# Tuning a minibinder against an Rrf2 family regulator

The target is a bacterial Rrf2 family transcriptional regulator.

Target sequence: MKMSKKCQYALKAVFELAWRNTGRPVKTHSIANAQLMSPRFTEIILNELKHGGYVESRRGNSGGYLLAKDPANLTVREVIEYIQGPISLVPEAAEGVPNAAFLGNEAFKDLWEQVNKAVCEVCDGRTFADLVQFERAVRDNAAVNYCI

Starting binder sequence: MTIAEQVADAKGDASPPEAEQLSTMLMMYHTAQSAAERHFERRLAADPGLADDPEYRRQRAQFPREFAQLRRLIAEDIRRYIRQVRANKRRRGQ

Computed backbone of the complex, before any changes:
């Protein structure tokens, strides 16, 4: 399964909210601009995330979106699986015909199951707080390197 | 004519980048609420008593209404872009 553009937008939107994490709503256009995304698609993604319980919306001139969960409790896996369903990297086995009898079928099934498990473990082991912490560390190191 | 049919028809006049943009816009138009639908279905399957819960019923009824305006705006953008695609083809045909 490929990572859909919709899912990529969702991860970027959640990351931006986790990055700012001020407790105050963030406007859609600010999120879209920061993550180089279309404002209309960003609004669709945020509304979808709201109905999954990952973000909240606020009305009015000071309105916008904010995370509904602590970034430390929000895994990459759960956002992916909400937006596009269970993670599966098993290649499409059929181009129209089941082939259970070919040599190596069980070996390839086992291989792809192990790859899928490893991907799920990485995505389940990372929270948006972890992603923000990593990004801050990288940017702080780059800033130190350009000091002087 | 549905928005999908309008996009399919316009792709005959579109350059490769324009056709890709039309496909992206149509994808967002069609998939705007599919994750929310699956979420509500999974919750109900896990706890059938939610069918009678007033908050669940209100939330589930609300999301199609919230998406209707967004889908209308996207459809208008698709139609505007189709007009641009056709105008661009006419320029190239000169």

All structures and changes in binding described here are computed; none is measured.

## Helices 5 and 3, from target Arg40 to Tyr82

The first variant changes binder leucine 70 to alanine and aspartate 77 to glutamine, and predicted binding is far weaker than at the start. On helix 5, Leu70 lies against target Glu43 and Ile44, while Asp77 forms a salt bridge with target Arg40. The edits remove hydrophobic bulk and a complementary charge together, and the binder can no longer be placed reliably.

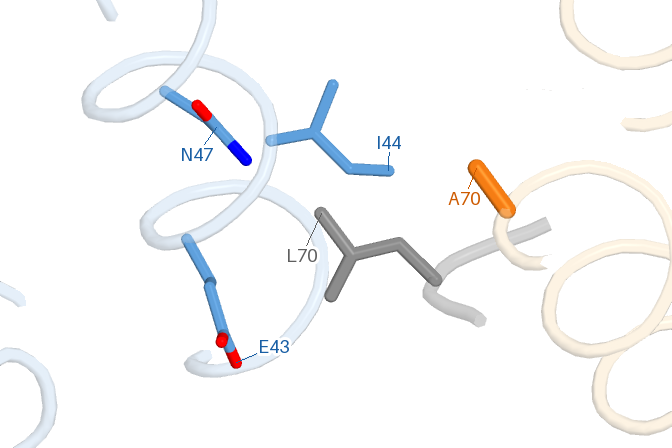
Leucine 70 to alanine, overlaid on the earlier pose, with the old side chain gray, the new one orange and target Glu43, Ile44 and Asn47 blue. The close-ups each come from a single predicted structure, whose polar contacts are dashed; the text counts only contacts that most of the models share.

Changing phenylalanine 63 to valine and aspartate 77 to asparagine is also strongly disfavored by the calculation. Valine is smaller than the ring that rests on target His51, and asparagine keeps aspartate's shape without the charge that suits target Arg40. Either loss could matter, but the modelled complex is too uncertain to tell.

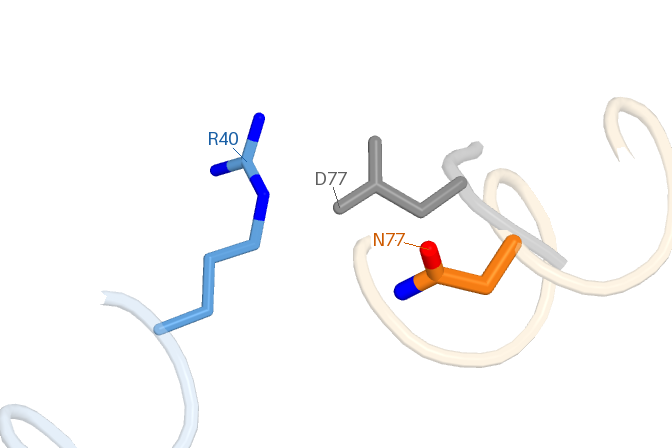
Aspartate 77 to asparagine, overlaid on the earlier pose beside target Arg40.

With phenylalanine 40 to lysine and phenylalanine 63 to isoleucine, predicted affinity falls sharply. Both original rings sit by target His51, though binder Phe40 only grazes it. No dependable arrangement emerges; a branched side chain may be a poor substitute at position 63.

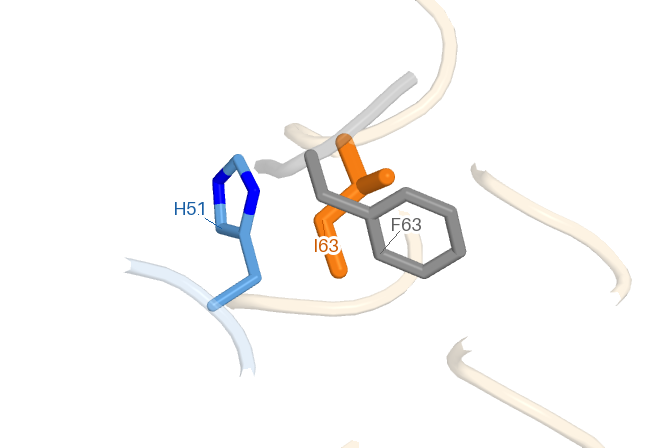
Phenylalanine 63 to isoleucine, next to target His51.

Next come arginine 38 to valine and glutamate 66 to glutamine, and predicted binding is much weaker. Binder Arg38 hydrogen-bonds to the backbone of target Tyr82, which a valine side chain cannot do. Binder Glu66 pairs with target Lys50 and hydrogen-bonds to His51; glutamine could keep the hydrogen bond but not the salt bridge. The variant has no trustworthy placement, and the starting design remains the running best.

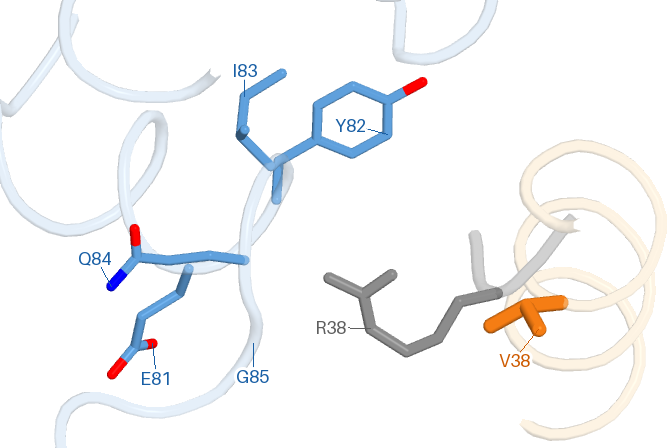
Arginine 38 to valine, overlaid on the earlier pose near target Glu81 through Gly85.

Pairing phenylalanine 40 to lysine with leucine 70 to isoleucine makes predicted binding far stronger. Lys40 still only brushes target His51, and Ile70 keeps target Ile44 while leaving Glu43. Elsewhere, binder Glu20 gains a salt bridge to target Lys5, and binder Met27 settles against target Lys6. Binder Glu66 loses its bridge to target Lys50, and binder Phe67 its packing against target Asn47 and Glu48.

This looks like a reseating that benefits helix 2, though neither edit can be credited alone. Both are carried forward in the new running best.

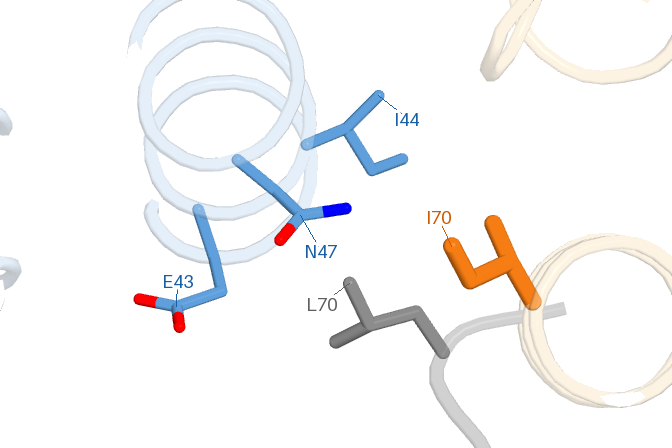
Leucine 70 to isoleucine, with target Glu43, Ile44 and Asn47.

## Helices 2 and 3, around target Lys6, Glu48 and Tyr82

Predicted affinity falls with arginine 38 to isoleucine and lysine 40 to glutamine. In the running best, Arg38 hydrogen-bonds to the backbone of target Tyr82 and Ile83, whereas Ile38 makes no lasting contact. Gln40 gains a hydrogen bond to the backbone of target His51, and binder Asp77 adds packing against target Arg40, but these apparently do not compensate.

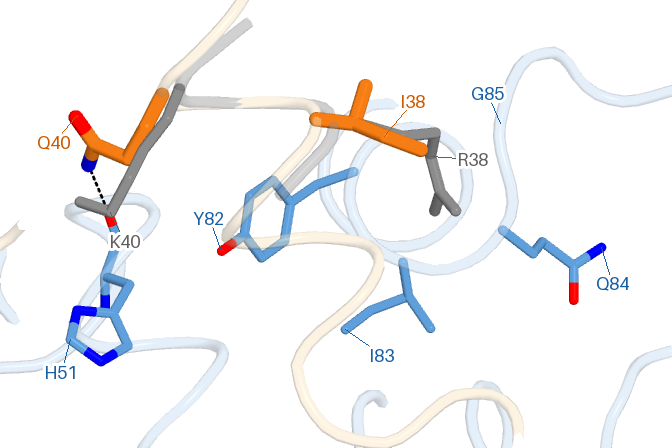
Arginine 38 to isoleucine and lysine 40 to glutamine, with target His51, Tyr82 and Ile83.

The variant with methionine 27 to phenylalanine and alanine 35 to threonine is disfavored by the calculation. Met27 lies along target Lys5 and Lys6, but the stiffer ring reaches only Lys6. Thr35 keeps alanine's backbone hydrogen bond to target Glu48 and its packing against Tyr82 and Ile83, and adds hydrogen bonds to target Lys6 and Glu48. The contacts do not readily explain the decline; burying a hydroxyl may cost more than its bonds return.

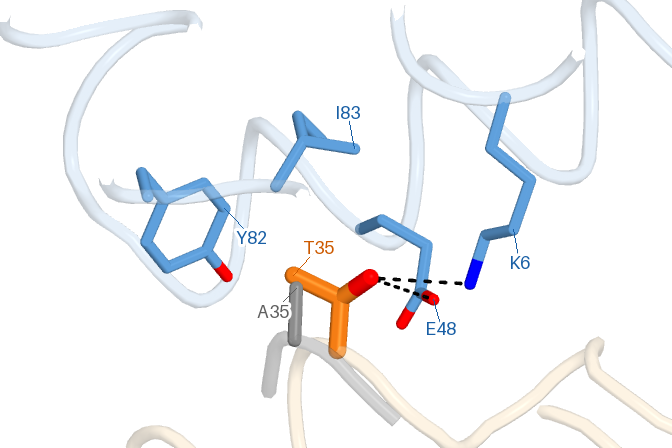
Alanine 35 to threonine, among target Lys6, Glu48, Tyr82 and Ile83.

Changing glutamate 20 to leucine and threonine 31 to tryptophan leaves predicted binding far weaker. Leucine cannot keep the salt bridge to target Lys5. Thr31 lies close enough to target Lys6 for a backbone hydrogen bond, so an indole may not fit, although there is no reliable complex in which to check.

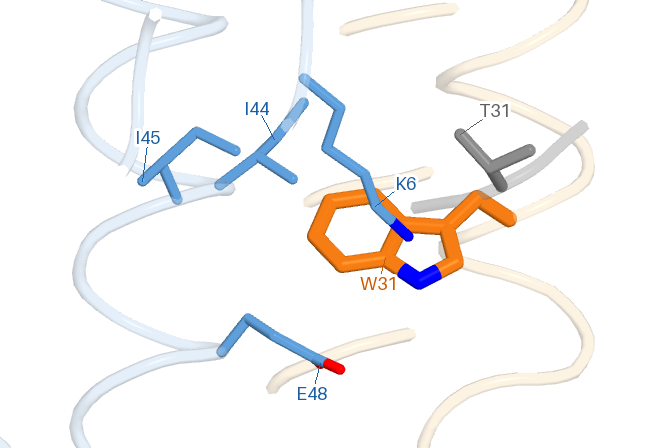
Threonine 31 to tryptophan, with target Lys6, Ile44, Ile45 and Glu48.

The calculation strongly disfavors threonine 24 to isoleucine combined with alanine 35 to lysine. Thr24 rests on target Phe41, and Ala35 tucks against target Tyr82 and Ile83. The variant's position is unresolved, but a long, charged side chain plausibly crowds a site that accommodates a methyl group.

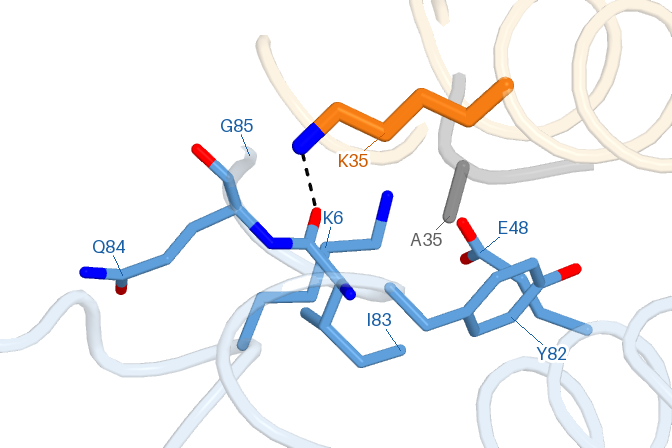
Alanine 35 to lysine, near target Lys6, Glu48, Tyr82 and Ile83.

## The surface around target His51

With alanine 36 to histidine and lysine 40 to histidine, predicted affinity falls steeply. Ala36 sits against target His51 and makes a backbone hydrogen bond to target Glu48, while Lys40 is peripheral. An imidazole at 36 may obstruct that close approach, but no credible docked structure results.

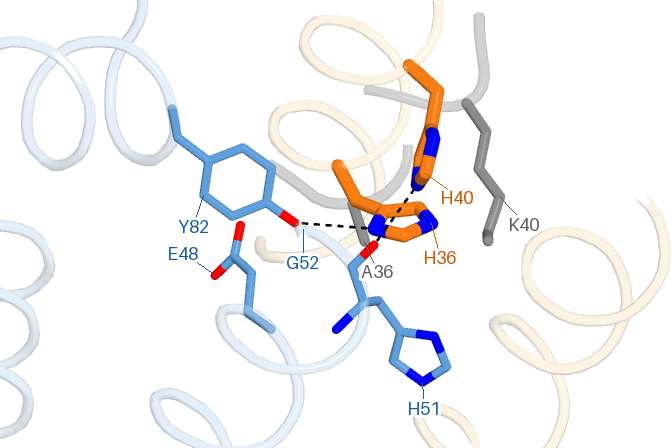
Alanine 36 to histidine and lysine 40 to histidine, with target Glu48, His51, Gly52 and Tyr82.

With glutamine 33 to glycine and phenylalanine 63 to alanine, predicted affinity rises. Gln33, in the loop before helix 3, only skims target Asn47, Glu48 and His51. Gly33 makes a backbone hydrogen bond to Glu48, perhaps because glycine lets the loop turn more freely. Ala63 still meets target His51, so that contact needs no ring.

Binder Glu66 also recovers its bridge to target Lys50, and binder Thr31 and Phe67 gain packing against target Lys6 and Asn47, respectively. The edits' contributions cannot be separated, and both join the running best.

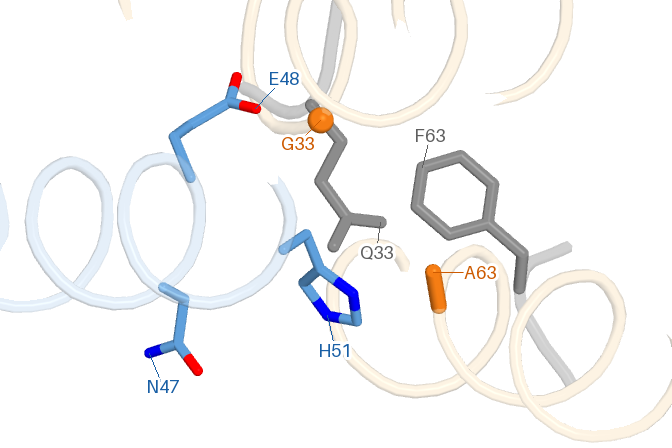
Glutamine 33 to glycine and phenylalanine 63 to alanine, with target Asn47, Glu48 and His51.

Predicted binding is much weaker after alanine 32 to isoleucine and glutamate 66 to arginine. Ile32 turns a marginal contact with target Ile44 into packing. Arg66, however, gives up the salt bridge to target Lys50 and the hydrogen bond to His51, and binder Thr31, Ala63 and Phe67 each lose packing. Reversing the charge beside a lysine is a likely cause.

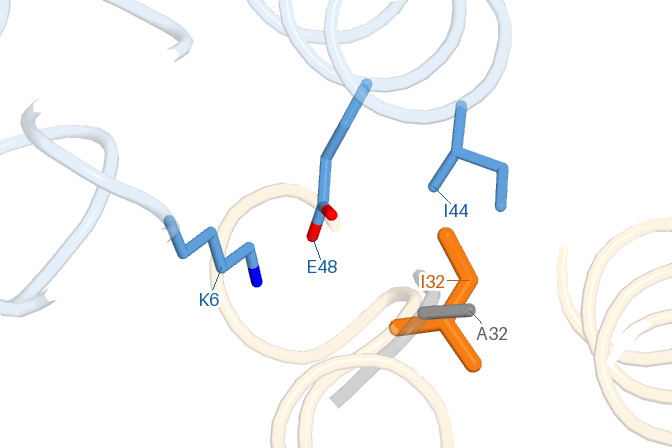
Alanine 32 to isoleucine, with target Lys6, Ile44 and Glu48.

Combining arginine 38 to tyrosine with phenylalanine 67 to glutamine is heavily disfavored by the calculation. Neither new side chain holds on to the target. Gone are arginine's bonds to the backbone of target Tyr82 and Ile83, and the ring's broad contact across target Asn47, Glu48 and His51. Binder His39 picks up a bond to the Tyr82 backbone, but binder Ala63, Ile70 and Ile74 each lose packing, suggesting that helix 5 loosens.

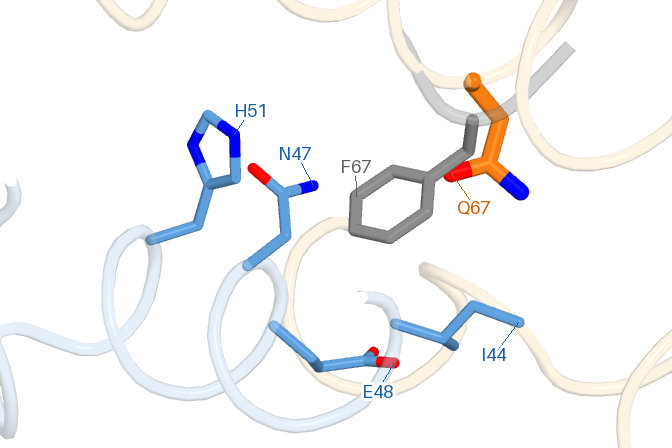
Phenylalanine 67 to glutamine, with target Ile44, Asn47, Glu48 and His51.

## The edges of the interface

Changing alanine 63 to leucine and aspartate 77 to leucine makes predicted affinity fall a long way. The edits add bulk where alanine meets target His51 and remove the charged partner of target Arg40. Either could be responsible, and the calculation settles on no clear binding mode.

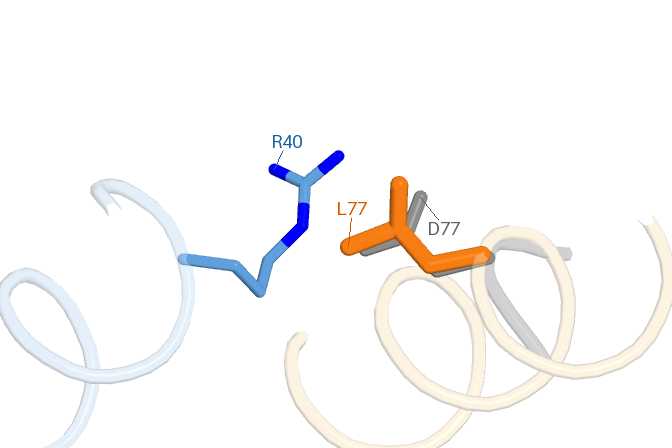
Aspartate 77 to leucine, overlaid on the earlier pose beside target Arg40.

Changing lysine 11 to methionine and lysine 40 to phenylalanine leaves predicted binding essentially unchanged. Position 11, on helix 1, has no stable target contact with either residue. Lys40 hydrogen-bonds to target His51 in the running best, and Phe40 hardly reaches it, so that bond appears to be worth little. Neither edit is kept.

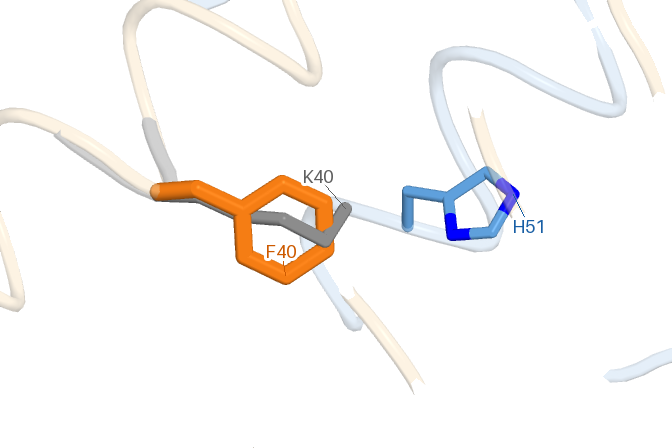
Lysine 40 to phenylalanine, beside target His51.

## What the target wants from a binder

The best design overall carries glutamine 33 to glycine, phenylalanine 40 to lysine, phenylalanine 63 to alanine and leucine 70 to isoleucine. Its interface is confidently modelled, and its predicted binding is far stronger than that of the start.

Final binder sequence: MTIAEQVADAKGDASPPEAEQLSTMLMMYHTAGSAAERHKERRLAADPGLADDPEYRRQRAQAPREFAQIRRLIAEDIRRYIRQVRANKRRRGQ

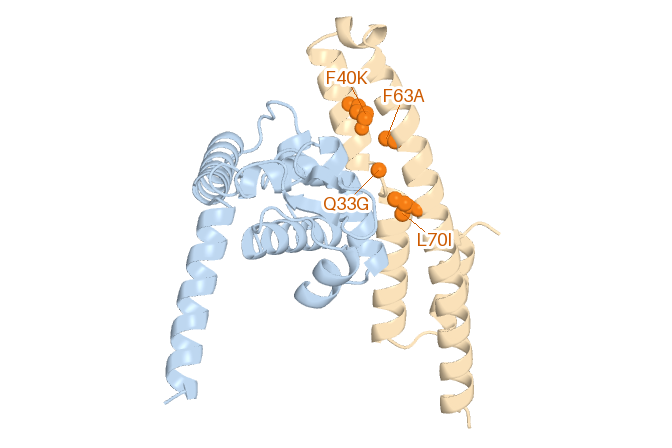
The final complex, with the target pale blue, the binder pale orange and side chains that differ from the start as orange spheres.

Because every variant pairs two edits, preferences at single positions are inferences. At the center, the predictions favor small binder residues, Gly33, Ala35 and Ala36, which let the backbone approach target Glu48. Hydrophobic side chains flank them: binder Met28 against target Tyr9, Phe41, Ile44 and Ile45, binder Ile70 and Ile74 against target Ile44, and binder Phe67 across target Asn47, Glu48 and His51.

Around the rim, the predictions favor acidic partners for the target's basic residues: binder Glu20 for Lys5, Glu66 for Lys50 and Asp77 for Arg40. They also favor binder Arg38 as a hydrogen-bond donor to the backbone of target Tyr82 and Ile83.

Variants that remove those charges, replace the ring at binder position 67, or enlarge positions 31, 32, 35 or 36 are all disfavored. Alanine suffices at 63, where valine, isoleucine and leucine appear only in variants with much weaker predicted binding, while position 40 seems to accept either lysine or phenylalanine.